The starting design was an antibody Fv modelled against a putative AraC family transcriptional regulator from Mycobacteriales, possibly a single domain of that protein.

Target sequence: MGISSFHKQFRAVTAMSPIQYQKRIRLQEARLQLFKRPHDIAAVSHSVGYSSASQFSREYRREFGVAPSADALRMRQEGQATA

Starting Fv: VH: QVQLQQSDAELVKPGASVKISCKASGYIVYLLGLHWVKQKPEQGLEWIGYIKLEDGYKKYNEKFKGKATLTADKSSSTAYMQLNSLTSEDSAVYFCKMLSFDYWGQGTTLTVSS VL: DIVMTQSQKFMSTSLGNRVSVTCKASQNIDTYLAWFQQKPGQSPKTLIYSASVRDSGVPDRFTGSGSGTDFTLTINNVQSEDLAEYFCQQFRRAPLTFGGGTKLEIK

Modelled complex:
């Protein structure tokens, strides 16, 4: 299967390119890791392949509608309340 | 993305028990916890308790100890709430929610009728 | 238990107006407060968490303010879709108690 045909079939099933899908999976994994370690934003971003904190923050906000730091604050407060 | 799907509405008699389920779907969310909330018609919301899917850690509102039992099946990403010794005061809509603020199930209506 | 009080059970307003929904805690809860919107026949939806942080997709006409014991949800430029009930909830300490709710009607 050629690269062009693969991309066409992939988009037909997922409604996005393979690169867009990989970014979405990476960001979803980052959010899950952030739920576990909400004060380790930099470590989380690196663990999912970001070398730039600013790029991570922009893409995270684009995907989830909130900055990673705001999301982490919510997660920390919930953890304290249910401890 | 995360979705919480609750079991269907229940109509039961006083004295019975019921088990309400809440299945998390989308991507892996089994490391997150679930809260349970009660809403009676035209009344406020009450927090019942919390269960972590990862390790089964639980915390109950003291008001609901003995009434509610929280369990989870990590392999199916499903949390359960069993309500015992049902009375008309238990008639309500019950919500599960993931994280305190982000994800709400659709609600499960429980009607306890003689 | 921390008692959350919403003294206004009902409010009525017109499109474009500004309204404020209040919530008072019986003890200091710092900023451990969330606001929810519940439209008729629907599950609640988070508007504000940590007293002042808007959740994803919430219009900026919704603002939260306050800390300690006195909290306010302000809705600027009220729209017809804002017909709902609004609840506060504290998450400073279990049990995680809710306010009694405020129903907003749009004339």
């Amino acid at each position: 299967m050629g690269i062009s045909s693969f991309h066409k079939q992939f988009r037909a099933v997922t409604a996005m390119s393979p690169i867009q899908y990989q970014k979405r999976i990476r960001l979803q994994e980052a959010r899950l890791q952030l739920f576990k370690r909400p004060h380790d934003i930099a470590a989380v971003s690196h663990s999912v392949g970001y070398s730039s904190a600013s790029q991570f923050s922009r893409e995270y906000r684009r995907e989830f509608g909130v900055a990673p730091s705001a999301d982490a604050l919510r997660m920390r407060q919930e953890g304290q309340a249910t401890a | 993305q995360v979705q919480l799907q609750q079991s269907d509405a229940e109509l039961v008699k006083p004295g019975a028990s019921v088990k309400i389920s809440c299945k998390a779907s989308g991507y892996i969310v089994y490391l997150l916890g679930l809260h349970w909330v009660k809403q009676k018609p035209e009344q406020g919301l009450e927090w019942i308790g919390y269960i972590k899917l990862e390790d089964g850690y639980k915390k109950y509102n003291e008001k609901f100890k003995g009434k509610a039992t929280l369990t989870a099946d990590k392999s199916s990403s499903t949390a359960y709430m069993q309500l015992n010794s049902l009375t008309s005061e238990d008639s309500a809509v019950y919500f599960c929610k993931m994280l305190s603020f982000d994800y709400w199930g659709q609600g499960t209506t429980l009607t306890v009728s003689s | 238990d921390i008692v959350m009080t919403q003294s206004q059970k009902f409010m009525s307003t017109s499109l474009g107006n500004r309204v404020s929904v209040t919530c008072k805690a019986s003890q200091n809860i710092d900023t451990y407060l969330a606001w929810f919107q519940q439209k008729p026949g629907q599950s609640p939806k988070t508007l504000i968490y940590s007293a002042s942080v808007r959740d994803s997709g919430v219009p900026d006409r919704f603002t939260g303010s306050g800390s300690g014991t006195d909290f306010t949800l302000t809705i600027n430029n009220v729209q017809s879709e804002d017909l709902a009930e609004y609840f506060c909830q504290q998450f400073r300490r279990a049990p995680l108690t809710f306010g009694g709710g405020t129903k907003l009607e749009i004339k």

Residues are numbered sequentially along each chain. All structures were computed, and effects on binding were judged by a model's score for the interface, with nothing measured.

The Fv sat on a mostly helical surface. Heavy-chain CDR-H1 covered target Gln28, Leu32, Phe35 and Lys36. Heavy-chain His35 and Ser100 hydrogen-bonded to target Glu78, while CDR-H2 reached target Thr82 and Ala83. Heavy-chain Asp102 and light-chain Asp55 formed salt bridges with target Arg74, and light-chain Thr31, Tyr32, Ser50 and Phe91 gathered around target Gln77. This design served as the first lead.

## Variant 1

Heavy-chain Y27T + Y57F was predicted to bind about as tightly as the starting design, which remained the lead. Tyr27 had rested against target Gln28 and Leu32, whereas the shorter threonine only grazed Leu32. Position 57 stayed at the fringe, near target Thr82. Neither tyrosine seemed essential in this setting.

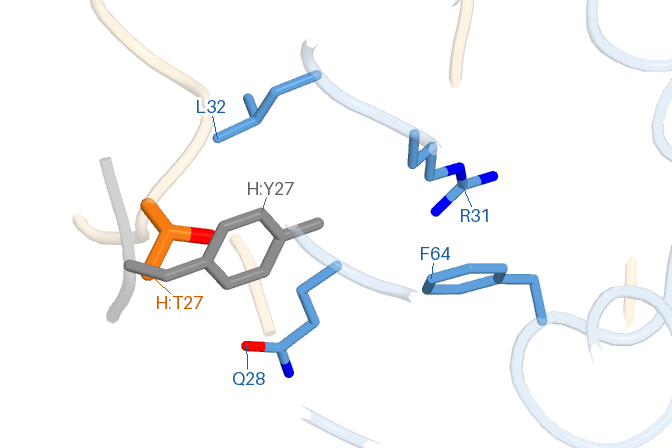
Heavy-chain Y27T near target Gln28, Arg31, Leu32 and Phe64, with the old side chain gray, the new one orange and target residues blue. The close-ups each come from a single predicted structure, whose polar contacts are dashed; the text goes by what most predictions agree on, which may be fewer bonds.

## Variant 2

Light-chain F91I was superior by the score and became the current lead. Both side chains at this CDR-L3 position packed against target Gln77, so the contacts alone did not explain the gain. A smaller, branched hydrophobic group may simply fit there more easily than a ring.

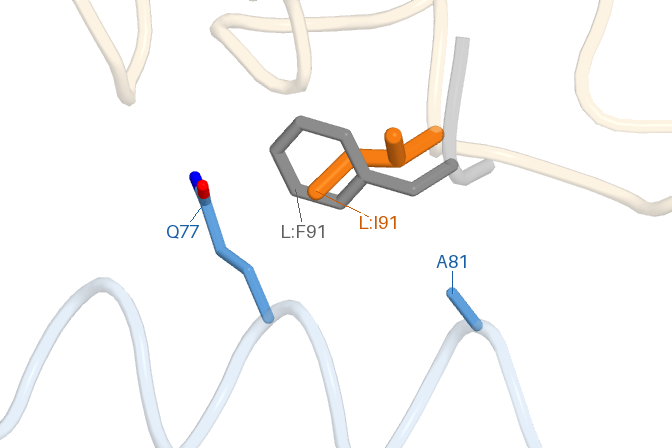
Light-chain F91I with target Gln77 and Ala81.

## Variant 3

Light-chain Y32F + S50Y was predicted to bind far more weakly and was dropped. In the current lead, Tyr32 lay against target Gln77 and Gln80 and hydrogen-bonded to Gln80. Ser50 touched target Leu73 and hydrogen-bonded to Gln77. The variant could not be placed reliably, leaving no new contacts to inspect. Crowding by a large ring at position 50 was plausible, but could not be separated from the loss of the Tyr32 hydroxyl.

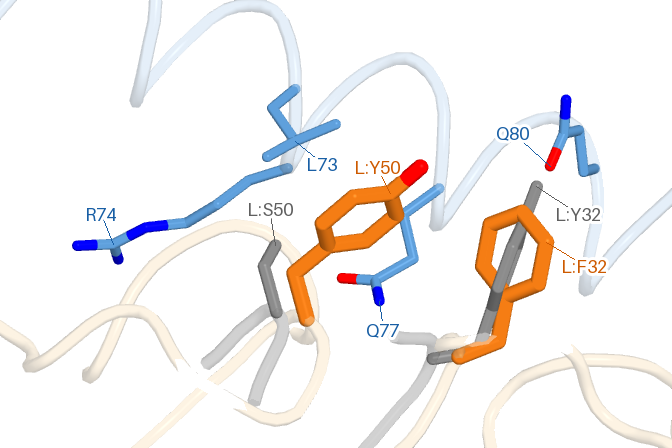
Light-chain Y32F + S50Y with target Leu73, Arg74, Gln77 and Gln80.

## Variant 4

Heavy-chain Y50F + F101D with light-chain S50D was far inferior by the score, and the current lead stood. Heavy-chain Phe50 still packed on target Thr82, and light-chain Asp50 kept a hydrogen bond to target Gln77, although light-chain Thr31 lost its own. The sharpest change was in CDR-H3. Where Phe101 had leaned on target Phe35, Asp101 formed a salt bridge with target Arg31 but sat close to the like charge of target Asp71. That exchange may have been costly, though the other swaps could have contributed.

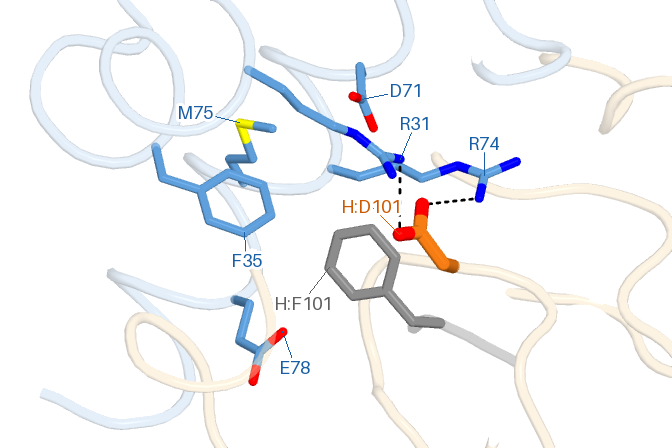
Heavy-chain F101D with target Arg31, Phe35, Asp71, Arg74, Met75 and Glu78.

## Variant 5

Heavy-chain Y57K with light-chain I91N was predicted to bind more weakly and was not kept. Lys57, like the tyrosine before it, hardly reached the target. Asn91 only brushed target Gln77 and Ala81, where isoleucine had packed against Gln77. Looser packing was a possible cause, but neither swap was tested alone.

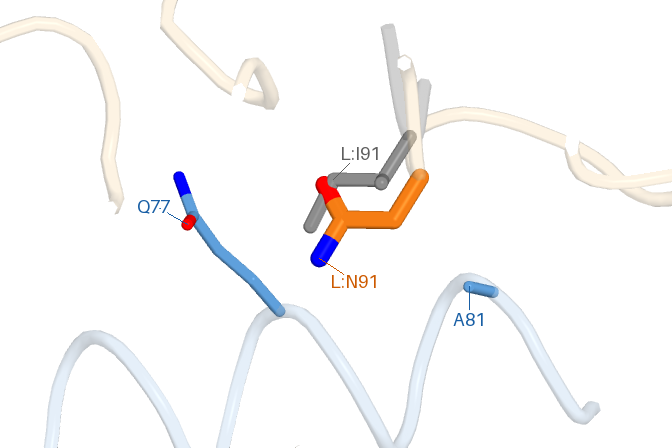
Light-chain I91N with target Gln77 and Ala81.

## Variant 6

Heavy-chain Y57F + L99V with light-chain S50R proved far inferior by the score and was discarded. The model found no dependable arrangement for the complex. Valine shortened a side chain that had packed on target Glu78, while arginine put a long, positive group in place of a small serine near target Leu73, Arg74 and Gln77. Either could have disturbed the fit. Y57F was less suspect, having appeared in variant 1 without evident harm.

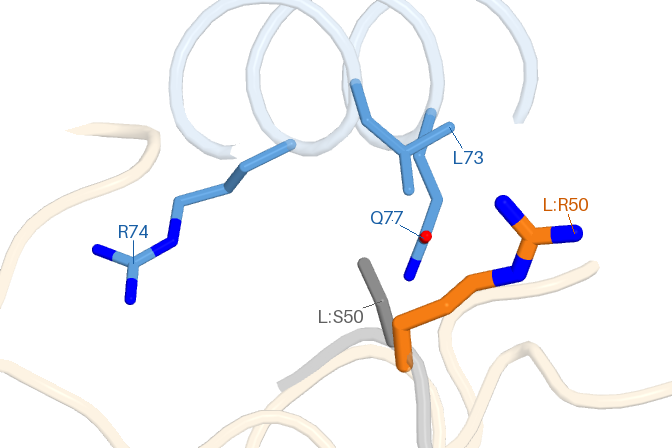
Light-chain S50R with target Leu73, Arg74 and Gln77.

## Variant 7

Light-chain R54P left predicted binding essentially unchanged, so the current lead stayed. Arg54 in CDR-L2 had only skimmed target Val66, and proline made no lasting contact. The hydrogen bond from heavy-chain His35 to target Glu78 also disappeared, at no apparent cost.

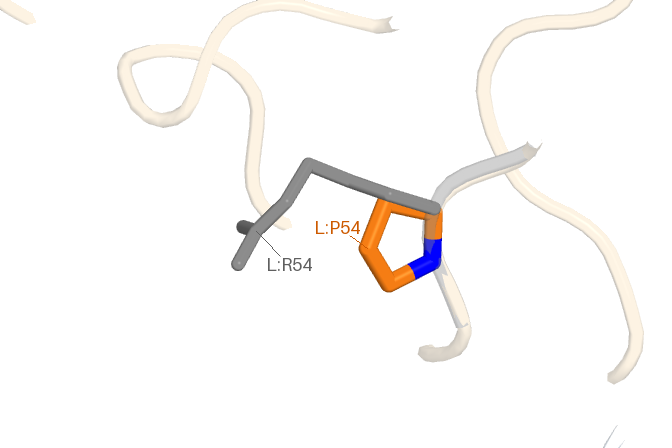
Light-chain R54P, with no target residue close enough to be drawn.

## Variant 8

Heavy-chain F101D on its own was predicted to bind far more weakly and was set aside. Aspartate again traded packing on target Phe35 for a salt bridge with target Arg31. Heavy-chain Tyr27 also lost its hold on target Leu32, and heavy-chain His35 its bond to target Glu78. This swap was thus enough to produce a large drop like that of variant 4. The salt bridge probably could not repay the loss of a ring and the cost of partly burying a charge.

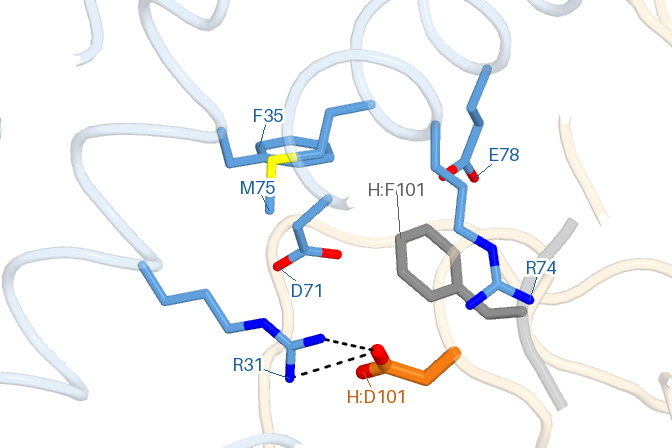
Heavy-chain F101D with target Arg31, Phe35, Asp71, Arg74, Met75 and Glu78.

## Variant 9

Heavy-chain I28L + F101Y with light-chain Y32N was level with the current lead by the score and was not adopted. Ile28 had no steady contact in that lead, but Leu28 reached target Leu32 and Phe35. Tyr101 kept the packing on Phe35, added target Arg31 and Arg74, and hydrogen-bonded to target Asp71. Light-chain Asn32 gave up target Gln80 and bonded to Gln77 instead. Light-chain Tyr49 and Ser56 lost some packing, so gains and losses may have cancelled.

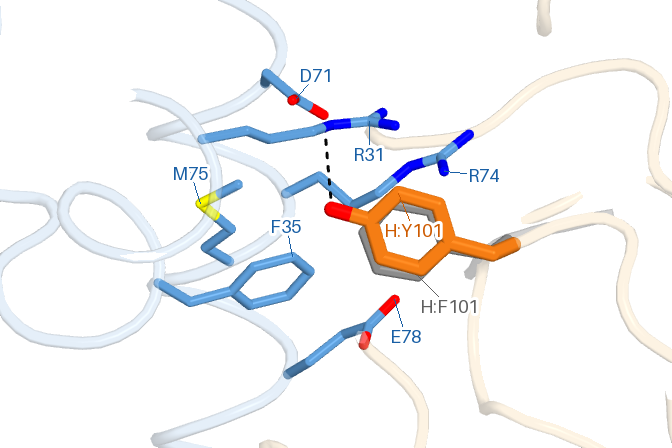
Heavy-chain F101Y with target Arg31, Phe35, Asp71, Arg74, Met75 and Glu78.

## Variant 10

With light-chain R54I, predicted binding was about the same, and the swap was not retained. Isoleucine grazed target Val66 just as arginine had, and heavy-chain His35 again let go of target Glu78. Together with the proline result, this suggested that position 54 contributed little.

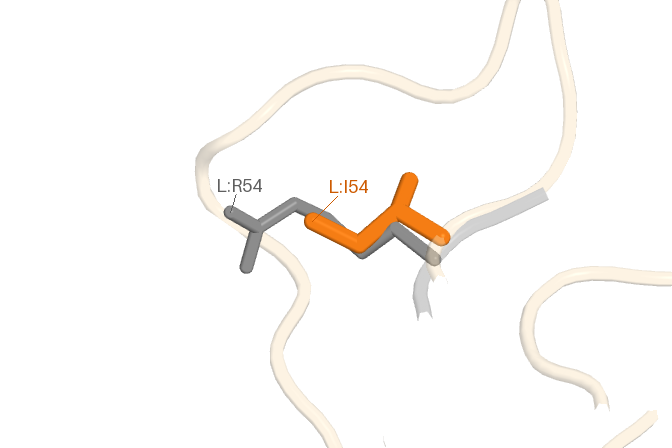
Light-chain R54I, with no target residue near enough to appear.

## Variant 11

Heavy-chain F101Y alone tied roughly with the current lead by the score and did not replace it. The ring left target Phe35 to pack on target Arg74 and Glu78, and its hydroxyl bonded to target Asp71. The new bond brought no net benefit. Compared with aspartate, however, tyrosine suggested that the site accepted a polar group as long as the aromatic bulk remained.

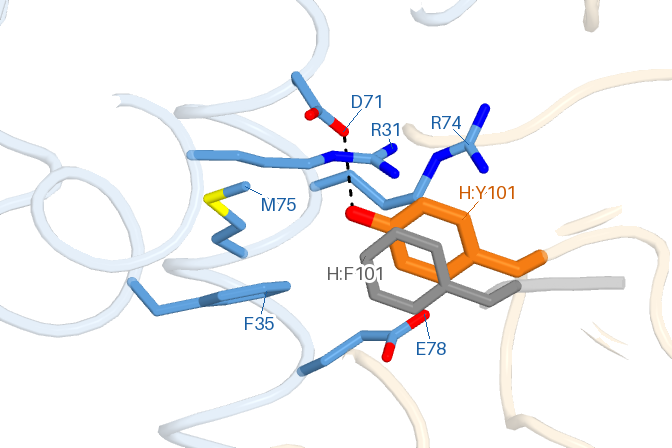
Heavy-chain F101Y with target Arg31, Phe35, Asp71, Arg74, Met75 and Glu78.

## Variant 12

Heavy-chain L31I + Y50V + K59T was predicted to bind more weakly, leaving the current lead in place. Ile31 still met target Phe35, and Val50 still met target Thr82. Threonine, however, lost the hydrogen bond that the long Lys59 had made to the backbone of target Ala83. That was the clearest change, although the reshaped side chains at 31 and 50 may have shared the cost.

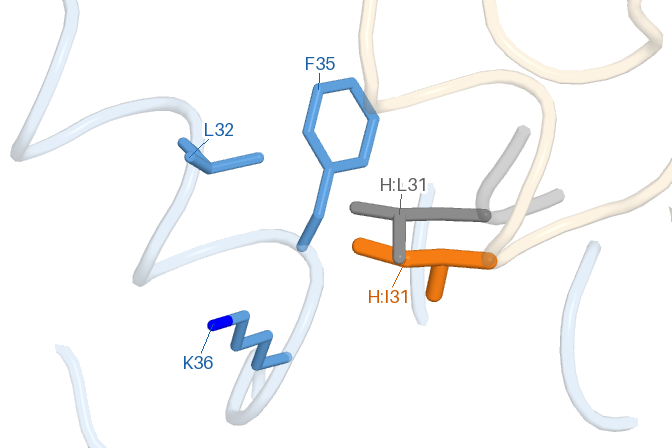
Heavy-chain L31I with target Leu32, Phe35 and Lys36.

## Variant 13

Heavy-chain F101W with light-chain Y32N + I91N was neither superior nor inferior by the score and was not carried forward. Trp101 packed on target Arg31 and Met75 in place of Phe35, again consistent with room for an aromatic ring. Light-chain Asn32 hydrogen-bonded to both target Gln77 and Gln80, while Asn91 made only glancing contacts. Any penalty from Asn91 was therefore either small or offset by the other swaps.

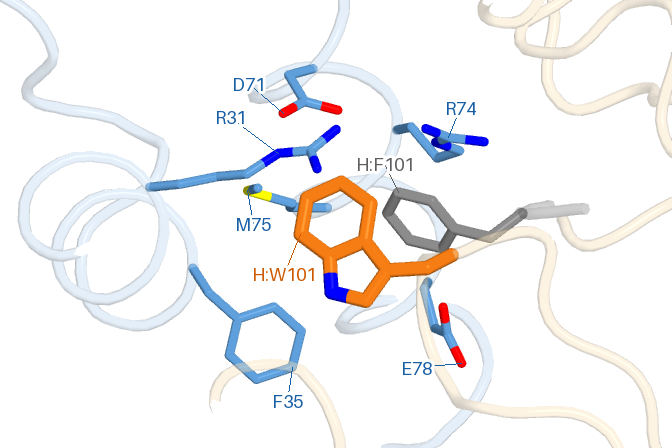
Heavy-chain F101W with target Arg31, Phe35, Asp71, Arg74, Met75 and Glu78.

## Variant 14

Heavy-chain I28M + L32P with light-chain Y32N was predicted to bind more tightly, and all three swaps entered the current lead. Met28 had no steady target contact, and Pro32 packed on target Phe35 as leucine had. Light-chain Asn32 exchanged the tyrosine's bond to target Gln80 for one to Gln77, a natural pairing of amides.

Elsewhere, heavy-chain Tyr30, Lys59 and Ser100 gained packing on target Lys36, Thr82 and Met75, respectively, while heavy-chain Tyr27 and light-chain Tyr49 and Ser56 lost some. Proline may have reshaped CDR-H1, but no single swap could be credited.

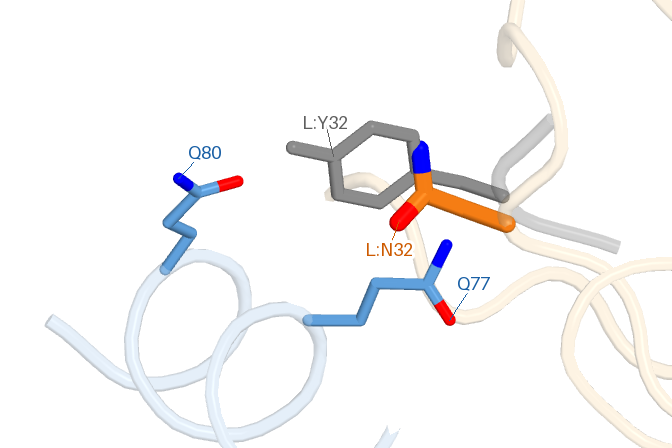
Light-chain Y32N with target Gln77 and Gln80.

## Variant 15

Heavy-chain Y57T with light-chain R54T + S56L was inferior by the score and went no further. Both threonines lost contacts that had been marginal anyway. Light-chain Ser56 had hydrogen-bonded to the backbone of target Phe64, whereas leucine, lacking a hydroxyl, only brushed target Phe64 and Gly65. This lost bond was the likeliest cause, though it was not isolated.

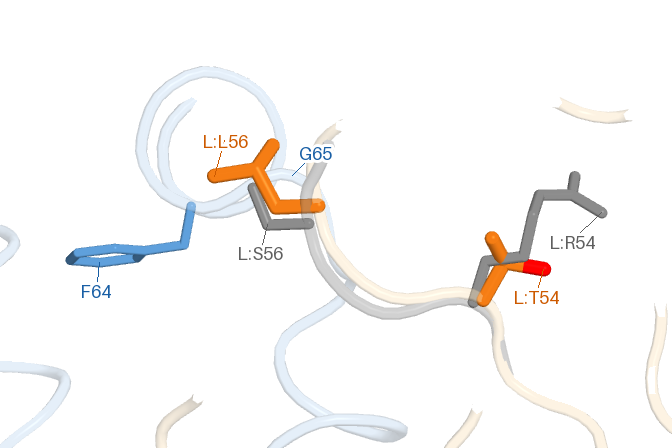
Light-chain S56L + R54T with target Phe64 and Gly65.

## Variant 16

Heavy-chain M28L + D55N was predicted to bind more tightly and took over as the current lead. Leu28 lightly touched target Leu32, which methionine had not, and position 55 had no steady contact before or after losing its charge. Heavy-chain Tyr27 gained packing on target Arg31 and Leu32 and a hydrogen bond to Arg31, while heavy-chain Tyr30 and Lys59 lost their recently gained packing. The benefit may have come indirectly from a resettled CDR-H1, with each swap's share unknown.

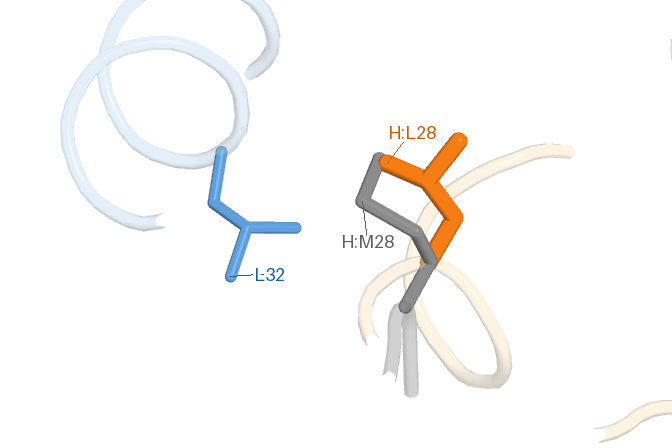
Heavy-chain M28L with target Leu32.

## Variant 17

Heavy-chain S100D was far inferior by the score and was rejected. Ser100 had hydrogen-bonded to target Arg74 and Glu78, using both backbone and side chain, and had packed on Arg74 and Met75. Aspartate lost this network, lay against target Phe35 and brought its negative charge close to Glu78. Heavy-chain Tyr27 also lost target Arg31. Repulsion and broken hydrogen bonds probably acted together.

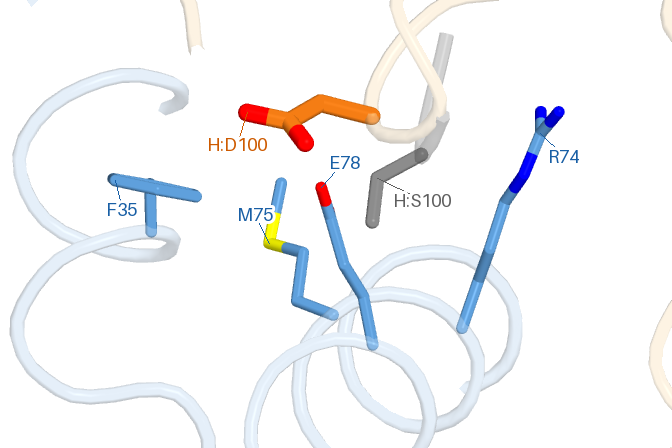
Heavy-chain S100D with target Phe35, Arg74, Met75 and Glu78.

## Variant 18

Light-chain A94T was predicted to bind more weakly, so alanine stayed. The backbone of Ala94 had hydrogen-bonded to that of target Ala81, but threonine made only faint contact there. Its branched side chain may have held the two backbones apart. Heavy-chain Tyr27 also lost its contacts with target Arg31 and Leu32.

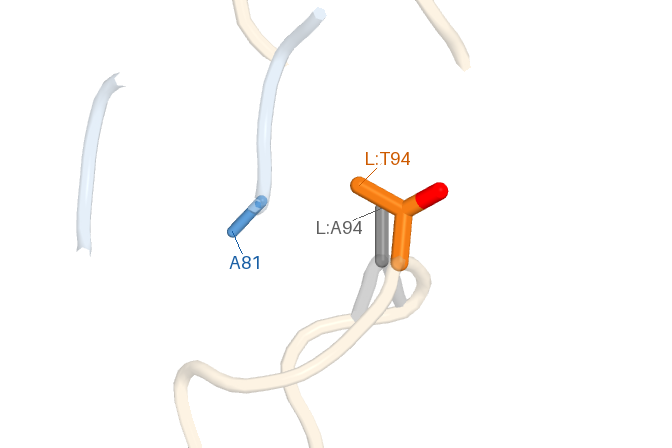
Light-chain A94T with target Ala81.

## The resulting design

The best design was variant 16, carrying heavy-chain I28L + L32P + D55N and light-chain Y32N + F91I. It was predicted to bind far more tightly than the starting Fv, with moderate confidence in the modelled interface.

Final Fv: VH: QVQLQQSDAELVKPGASVKISCKASGYLVYLPGLHWVKQKPEQGLEWIGYIKLENGYKKYNEKFKGKATLTADKSSSTAYMQLNSLTSEDSAVYFCKMLSFDYWGQGTTLTVSS VL: DIVMTQSQKFMSTSLGNRVSVTCKASQNIDTNLAWFQQKPGQSPKTLIYSASVRDSGVPDRFTGSGSGTDFTLTINNVQSEDLAEYFCQQIRRAPLTFGGGTKLEIK

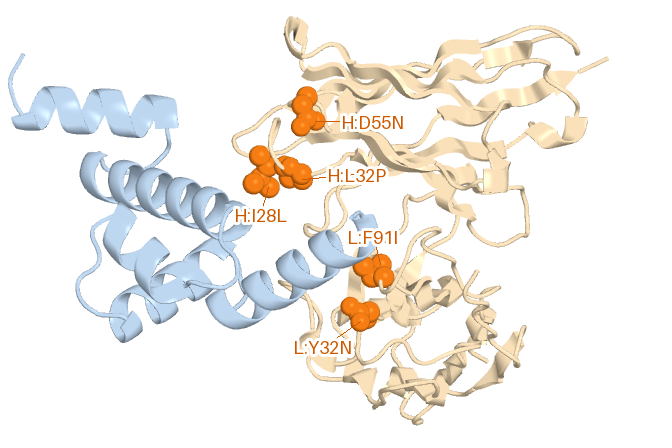
The final complex, with the target pale blue, the binder pale orange and side chains that differ from the start as orange spheres.

## What the predictions favored

In CDR-H3, the predictions favored a small, neutral hydrogen-bonding residue, serine, at heavy-chain 100, against target Arg74 and Glu78. Heavy-chain 101 suited an aromatic ring near target Arg31, Phe35 and Met75, with tyrosine and tryptophan tolerated but offering no evident advantage over phenylalanine. Aspartate at either position was heavily penalized, even when it made a salt bridge.

Around target Gln77, the best design used compact side chains: isoleucine at light-chain 91 and polar threonine, asparagine and serine at light-chain 31, 32 and 50. Every replacement of light-chain Ser50 came in a much poorer variant, though always alongside other swaps. Heavy-chain Tyr27 and Leu31 covered the hydrophobic patch at target Leu32 and Phe35, and light-chain Asp55 kept its salt bridge to target Arg74.

At the edges, the predictions favored preserving hydrogen bonds to the target backbone, with a small alanine at light-chain 94 and, less certainly, serine at light-chain 56 and a long lysine at heavy-chain 59. Light-chain 54 tolerated very different side chains and offered little to gain.